# Mutating a minibinder against a chicken LCCL domain

The target was the LCCL domain of chicken cysteine-rich secretory protein LCCL domain-containing 1: TVQAITCETTVEQLCPFQKPASHCPRVYCPHNCMQANPHYARVIGTRIYSDISSICRAAVHAGVVRNEGGYVDVMPVDKRKVYIASFLNGIFSESLQNPPGKQ

The starting minibinder had 67 residues: QQEQRDWEALAAELKREEDEMYEQLKREDPEGAAEAARAAEQSESRSFILGPAGQTPREFLEELRRR

Computed backbone of the complex, before any changes:
């Protein structure tokens, strides 16, 4: 029961309203997500990511798959106190700044 | 269930690594660290971790500890 997704698919889209420690479906990430437009496929965090992040670009950033893609398991966890921006495996990630349209 | 405990152990290790990175960020850029923490607090986003398919969470955790 593997779900194929795109470079832009987020955990929020895949597993809405999941409780912490619940499992999402295993996914298959396509090749070349490193090259996806980061405006539409954001990566927020390092090792632990915000659920609005692209699953597949986060997977490359974390070193879970290479740019060729592959199968990835996703586990929702409790909200983190901070998301740390970094550059890993050829991908820049972001910290979560004051989002547009909030407050 | 042992698999669930292994996922929780992986999450704890990644949280510990993230806490170390945050402490380093506070030393290097204290205003940036404070701003990032405020943004995360105000967000209703949840978080996730990732594992490669074909490894158990225990195997992945052991691999991370070797790096």
């Amino acid at each position: 029961t593997v779900q194929a997704i795109t470079c832009e698919t987020t955990v929020e889209q895949l597993c809405p309203f999941q409780k912490p420690a619940s499992h999402c479906p295993r996914v298959y990430c396509p090749h070349n997500c490193m090259q996806a437009n980061p405006h539409y496929a954001r990566v927020i965090g390092t090792r632990i990511y915000s659920d609005i992040s692209s699953i597949c670009r986060a997977a490359v950033h974390a070193g879970v798959v290479r740019n060729e893609g592959g199968y990835v398991d996703v586990m929702p966890v409790d909200k983190r106190k901070v998301y740390i921006a970094s550059f890993l495996n050829g991908i820049f990630s972001e910290s979560l700044q004051n989002p547009p349209g909030k407050q | 269930q042992q698999e669930q405990r292994d996922w929780e152990a992986l999450a704890a290790e990644l949280k510990r690594e993230e806490d170390e990175m945050y402490e380093q960020l506070k030393r290097e850029d204290p205003e940036g660290a404070a701003e990032a923490a405020r943004a995360a607090e105000q967000s209703e986003s949840r978080s996730f971790i990732l594992g490669p398919a074909g490894q158990t969470p225990r195997e992945f955790l052991e691999e991370l500890r070797r790096r």

In the starting model, binder residues 47 to 52 formed a strand paired with the target strand around D73, M75 and V77. The binder's first helix lay against target R47, I48, R80 and K81, its second reached target V82 and Y83, and its third met target V64.

All structures and changes in binding here were computed, and none was checked by experiment. Each design was made from, and compared with, the best so far, called the reference.

## Design 1: Q to H at position 42, F to Y at position 48

Binder Q42, in a loop, grazed target N98, while the strand's F48 nestled among target V11, Y49, S50, D51, S53, A58 and V74. The pair was predicted to be neutral and was not kept. H42 found no lasting partner. Y48 preserved the backbone hydrogen bond to target Y49 but shifted toward target M75 and P76, suggesting that repacking accommodated the hydroxyl.

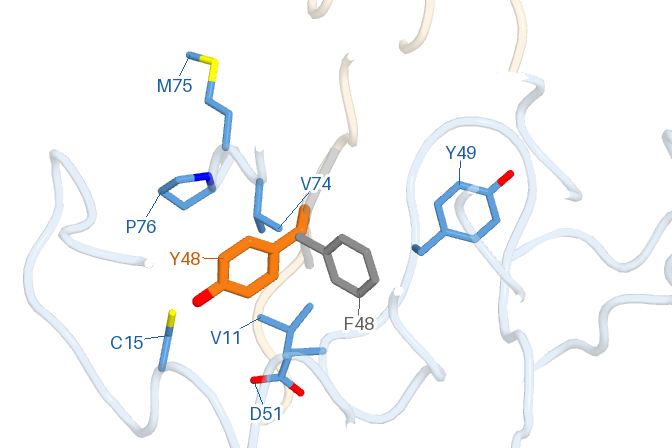
F to Y at position 48 with target V11, Y49, M75 and P76, showing the old side chain in gray, the new in orange and target residues in blue. Only one of the repeated predictions is pictured each time, with dashes for its possible hydrogen bonds; the text goes by what most predictions agree on, which may be fewer bonds.

## Design 2: K to Y at position 15, G to E at position 51

In the first helix, K15 rested on target I48 and the similarly charged R80. The strand's G51 made a backbone hydrogen bond with target D73. The calculation showed no clear preference, so the reference stayed. Y15 kept the packing without the like charge, but E51 put an acid beside target D73. The effects may have cancelled, or both may have been small.

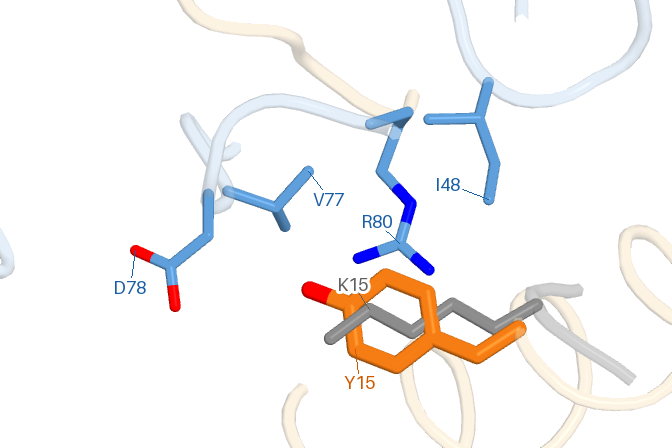
K to Y at position 15, with target I48 and R80.

## Design 3: R to M at position 46

Loop residue R46 touched target F17, hydrogen-bonded to the backbone of target Q18, and held target D51 through a salt bridge and backbone bonds. Methionine was computed to make little difference and was dropped. It lay against target Q18, P20 and D51 and retained the backbone bonds to D51, so the salt bridge appeared replaceable.

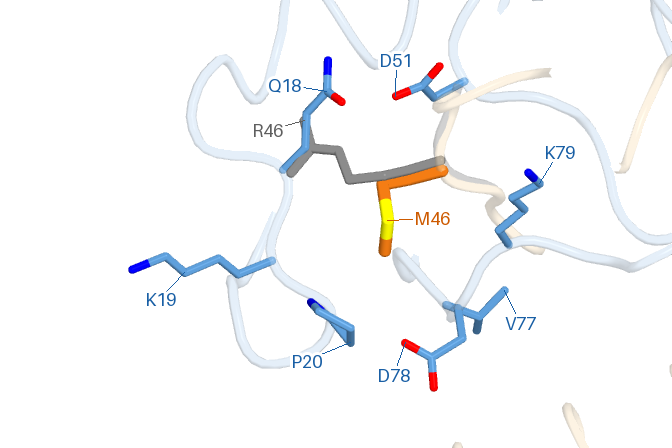
R to M at position 46, with target Q18, P20 and D51.

## Design 4: G to L at position 51

Binder G51 met target D73 backbone to backbone. Leucine was level with the reference by the score and was not adopted. The bond survived, but the side chain gained no packing, and contacts from binder I49 to target V77 and binder F60 to target V64 lapsed. This position seemed to work mainly through its backbone.

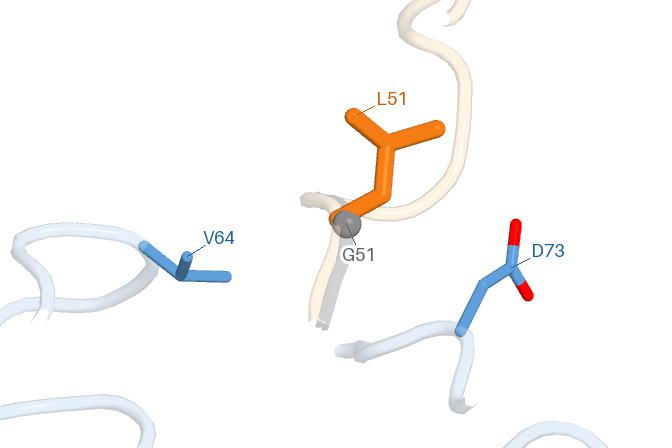
G to L at position 51, with target V64 and D73.

## Design 5: F to M at position 48

Binder F48 occupied the pocket lined by target V11, Y49, A58 and V74. This design was predicted to bind about as tightly, leaving the reference unchanged. M48 contacted target V11, Y49, S53, I55 and V74 with its backbone bond intact. A flexible hydrophobic chain could apparently stand in for the ring.

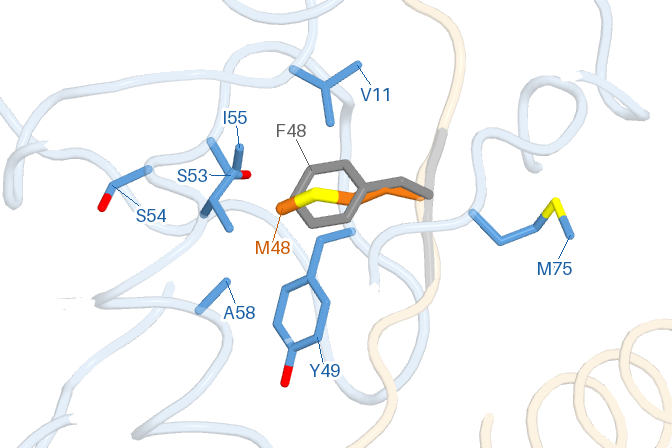
F to M at position 48, with target V11, Y49, S53 and I55.

## Design 6: D to R at position 19

From the first helix, D19 formed salt bridges with target R80 and K81. The charge reversal was computed to be unfavorable and was discarded. R19 had no stable contact, and binder W7, L14 and K15 changed or lost partners. Arginine probably both removed an attraction and was repelled by this basic patch.

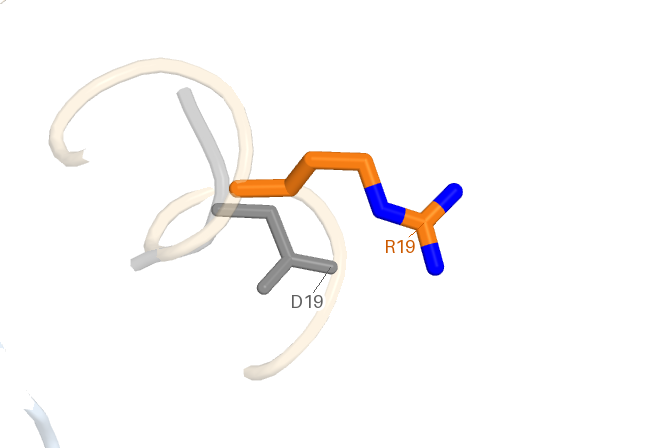
D to R at position 19, with the old binder overlaid on the new pose and no target residue near enough to draw.

## Design 7: L to F at position 14, R to P at position 46

L14, in the first helix, leaned on target R47 and I48, while binder R46 engaged target F17, Q18 and D51. The calculation favored the pair, which became the reference. F14 offered a larger surface to the same partners. P46 gave up the salt bridge but touched target F17 and D51 and kept the backbone pairing with D51. Fuller packing or a stiffer loop could explain the gain, though neither mutation was tested alone.

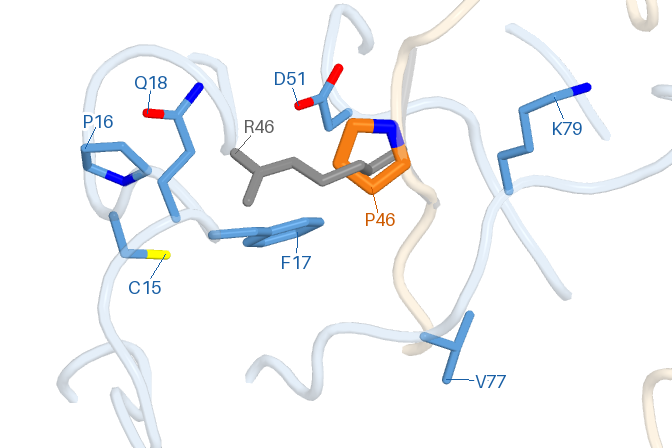
R to P at position 46, with target F17, Q18 and D51.

## Design 8: F to Y at position 14, E to Q at position 18

Binder F14 covered target R47 and I48, and E18, a helical turn away, made a salt bridge with target R80. The design was inferior by the score and was set aside. Y14 kept the same neighbors, while Q18 hydrogen-bonded to target R80 and the backbones of target T46 and I48. Neutral bonds may not have repaid the lost charge pair, although the new hydroxyl could also have contributed.

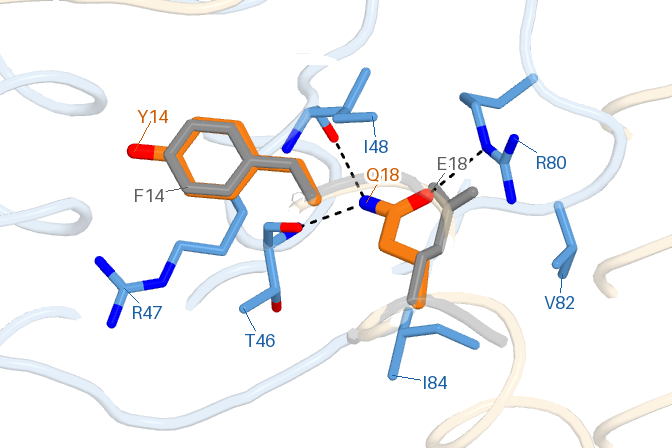
E to Q at position 18 and F to Y at position 14, with target T46, R47, I48 and R80.

## Design 9: P to E at position 52, A to N at position 53

At the strand's end, P52 sat on target V64. Binder A53 touched target R26 and Y71 and bonded to the latter's backbone. The mutant was predicted to bind much more weakly and was rejected. N53 kept those contacts and added a hydrogen bond to target R26, but E52 only skimmed target V64, Y71 and D73. Replacing a rigid, nonpolar contact with an acid was a plausible cost, not separable from the change at 53.

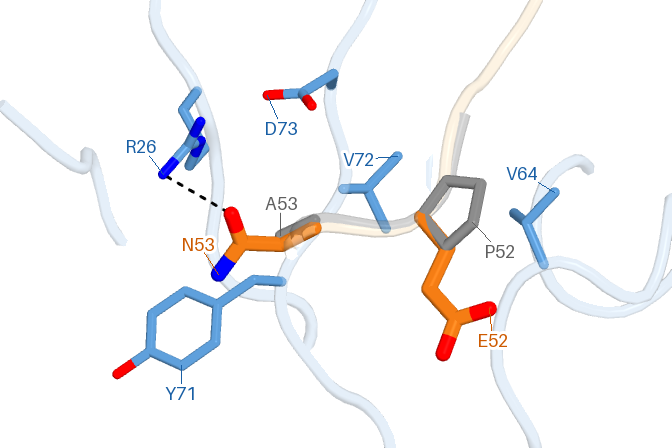
A to N at position 53 and P to E at position 52, with target R26, V64, Y71 and D73.

## Design 10: Q to M at position 4, P to L at position 46

Early in the first helix, Q4 brushed target M75, while binder P46 rested against target F17 and D51. These mutations were disfavored by the calculation, and the reference held. M4 gained packing with target A21 and M75. L46 kept target D51 but lost F17, and that loss, or a looser loop, may have outweighed the added contacts.

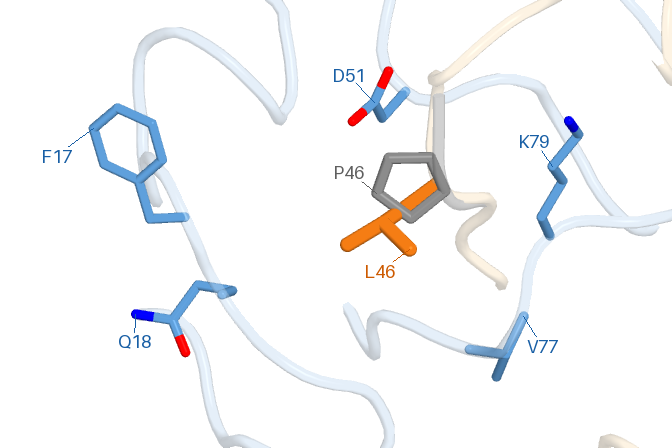
P to L at position 46, with target F17, Q18 and D51.

## Design 11: W to P at position 7, F to Y at position 48

W7, in the first helix, lay across target D73 and M75, and binder F48 filled the pocket by target V11 and V74. The combination was predicted to be deleterious and went no further. P7 reached only target M75, and Y48 shifted as before. Since tyrosine was tolerated in design 1, suspicion fell on proline, which is much smaller than tryptophan and tends to disrupt helices.

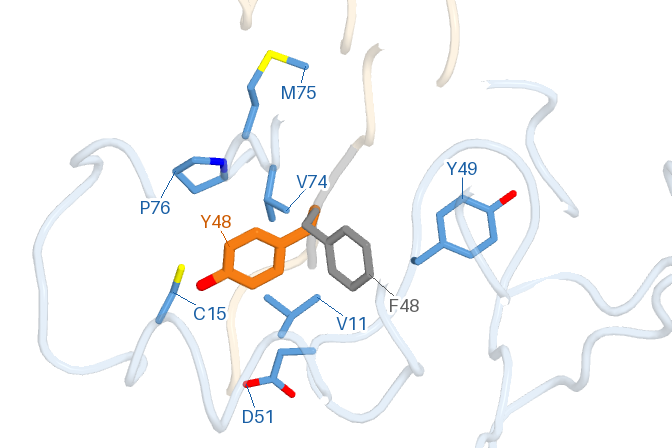
F to Y at position 48, with target V11, V74, M75 and P76.

## Design 12: A to E at position 11, E to R at position 35

A11 in the first helix scarcely reached target I48 and V77, and E35 in the second had only a glancing contact with target Q97. This design was superior by the score and took over as the reference. E11 packed against target V77, whereas R35 had no persistent partner. The longer side chain at 11 may have helped, but an indirect effect of R35 could not be excluded.

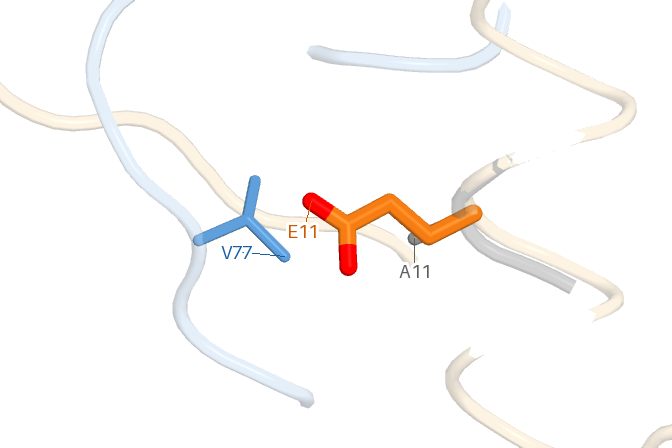
A to E at position 11, with target V77.

## Design 13: I to T at position 49

In mid-strand, I49 fitted against target I48, M75 and V77 and paired with the backbone of M75. Threonine was computed to be strongly unfavorable, so isoleucine stayed. T49 kept the pairing and added a hydrogen bond to the backbone of target R47, yet packed only against target M75. The polar bond seemed a poor exchange for covering this hydrophobic patch.

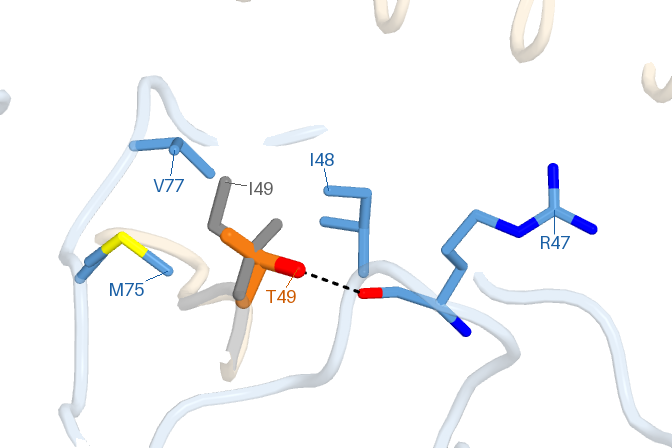
I to T at position 49, with target R47, I48, M75 and V77.

## Design 14: A to L at position 36

A36, in the second helix, lay at the fringe of target V82, Y83 and S95. The mutation was predicted to be neutral and was not carried forward. L36 made contact with target S95 and Q97, but these polar loop residues perhaps offered leucine little hydrophobic burial.

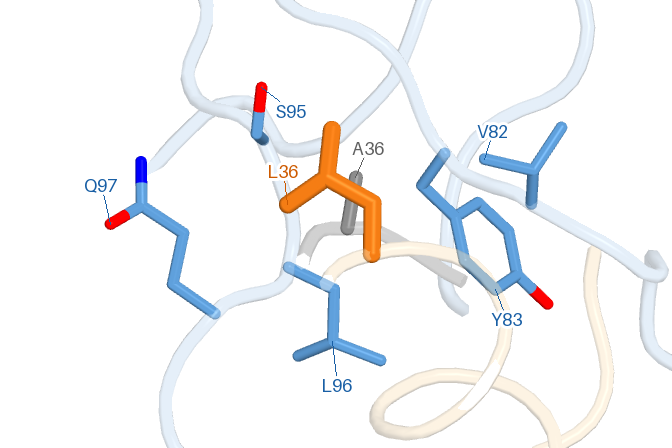
A to L at position 36, with target V82, Y83, S95 and Q97.

## Design 15: E to D at position 11, A to S at position 40

Binder E11 touched target V77. In the second helix, A40 tucked against target V82 and Y83, its backbone bonded to target K79. The calculation heavily disfavored the pair, and it was dropped. D11 still reached target V77, while S40 traded packing on target Y83 for a hydrogen bond to its backbone. A hydroxyl in a snug nonpolar spot may have been costly, and both new residues are also poorer helix formers.

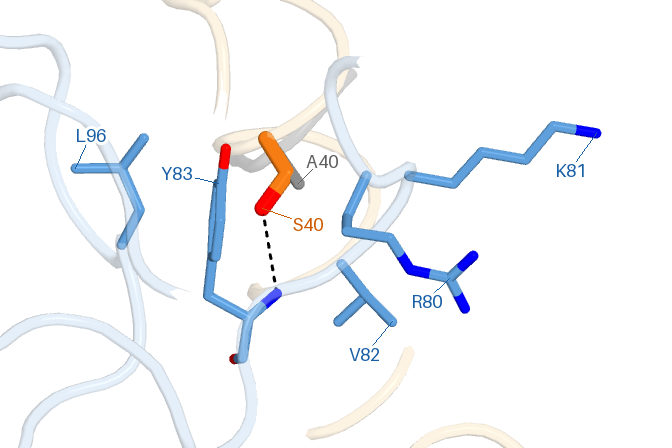
A to S at position 40, with target V82, Y83 and L96.

## Design 16: E to D at position 41, A to G at position 53

E41, in the second helix, hardly met target K79, while binder A53 packed with target R26 and Y71. Weaker binding was predicted, and the reference stood. D41 remained marginal. G53 kept the backbone bond to target Y71 but lost both packing contacts, pointing to the missing methyl group or added flexibility as the likelier cause.

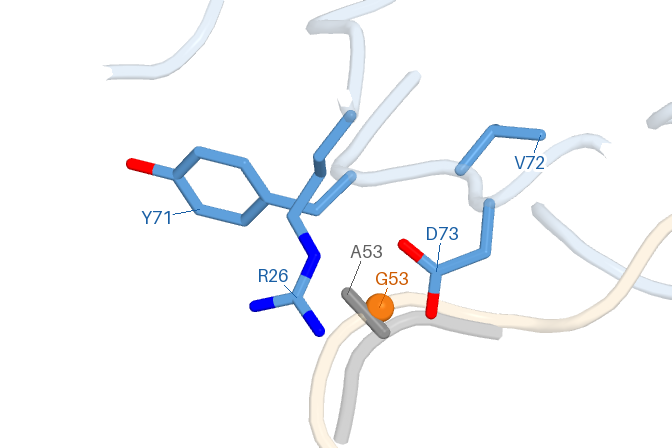
A to G at position 53, with target R26 and Y71.

## Design 17: W to V at position 7, L to R at position 25

Binder W7 spanned target D73 and M75, and L25, farther along the helix, just reached target I84. By the score this design was inferior, and it was not retained. R25 hydrogen-bonded to the backbone of target A85. V7, like proline earlier, touched only target M75, hinting that the broad indole mattered, although neither replacement was made alone.

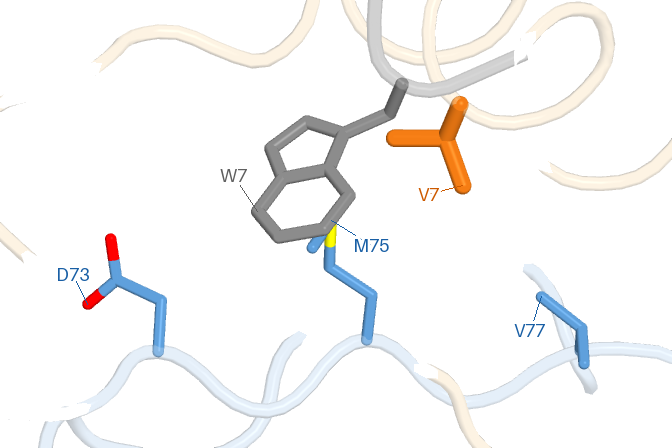
W to V at position 7, with target D73, M75 and V77.

## Design 18: F to Y at position 60

In the third helix, F60 lay against target G63 and V64. The tyrosine variant was predicted to bind more tightly and became the reference. Y60 only grazed target R47, A62 and V64, while binder L50 gained packing with target Y49 and binder L64 lost target R47. These contacts did not clearly explain the gain.

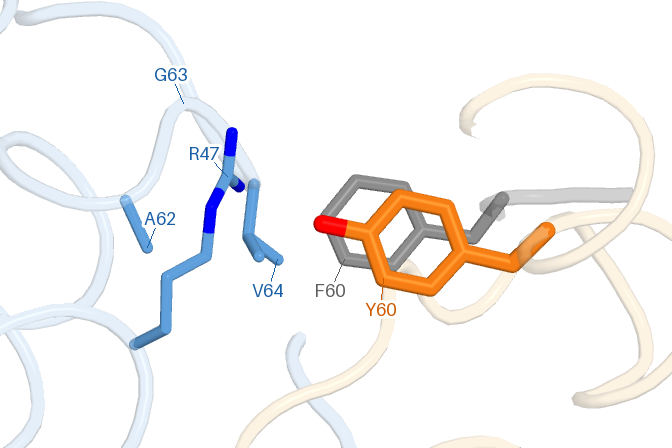
F to Y at position 60, with target R47, A62, G63 and V64.

## The resulting binder

Design 18 was the best overall: QQEQRDWEALEAEFKREEDEMYEQLKREDPEGAARAARAAEQSESPSFILGPAGQTPREYLEELRRR

It carried A to E at position 11, L to F at position 14, E to R at position 35, R to P at position 46 and F to Y at position 60. It was far superior to the start by the score, and its interface was predicted with confidence.

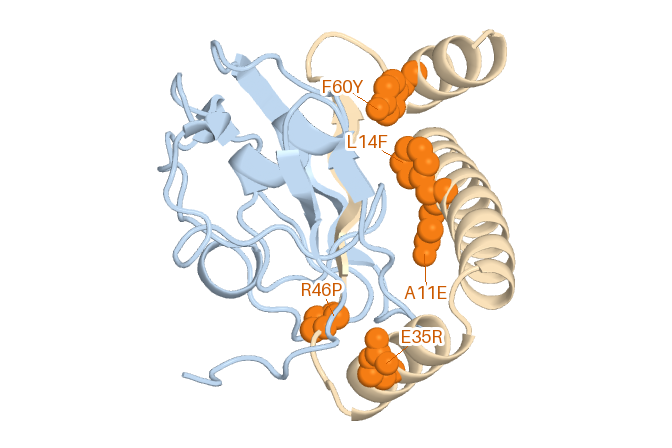
The whole final complex, with the target pale blue, the binder pale orange and side chains that differ from the start as orange spheres.

## What this target wants from a binder

The predictions favored a binder strand that paired with the target's backbone and covered its hydrophobic surface with F48, I49 and L50. The clearest requirement was a nonpolar side chain at binder position 49. Position 48 accepted other large side chains, and position 51 tolerated substitution without benefit. Around the strand, the preferred designs had P46, P52 and A53, though that evidence came from paired mutations.

On the binder's helices, the calculations favored acids at 18 and 19 facing target R80 and K81, aromatic W7 and F14, a small nonpolar A40, E11 together with R35, and tyrosine at 60. Of these, only positions 19 and 60 were tested alone.

The predictions argued against a positive charge facing the basic patch, polar groups at hydrophobic contacts, and smaller side chains at binder positions 7 and 53. Extra hydrogen bonds were a poor guide, since several designs gained them and were still predicted to bind more weakly.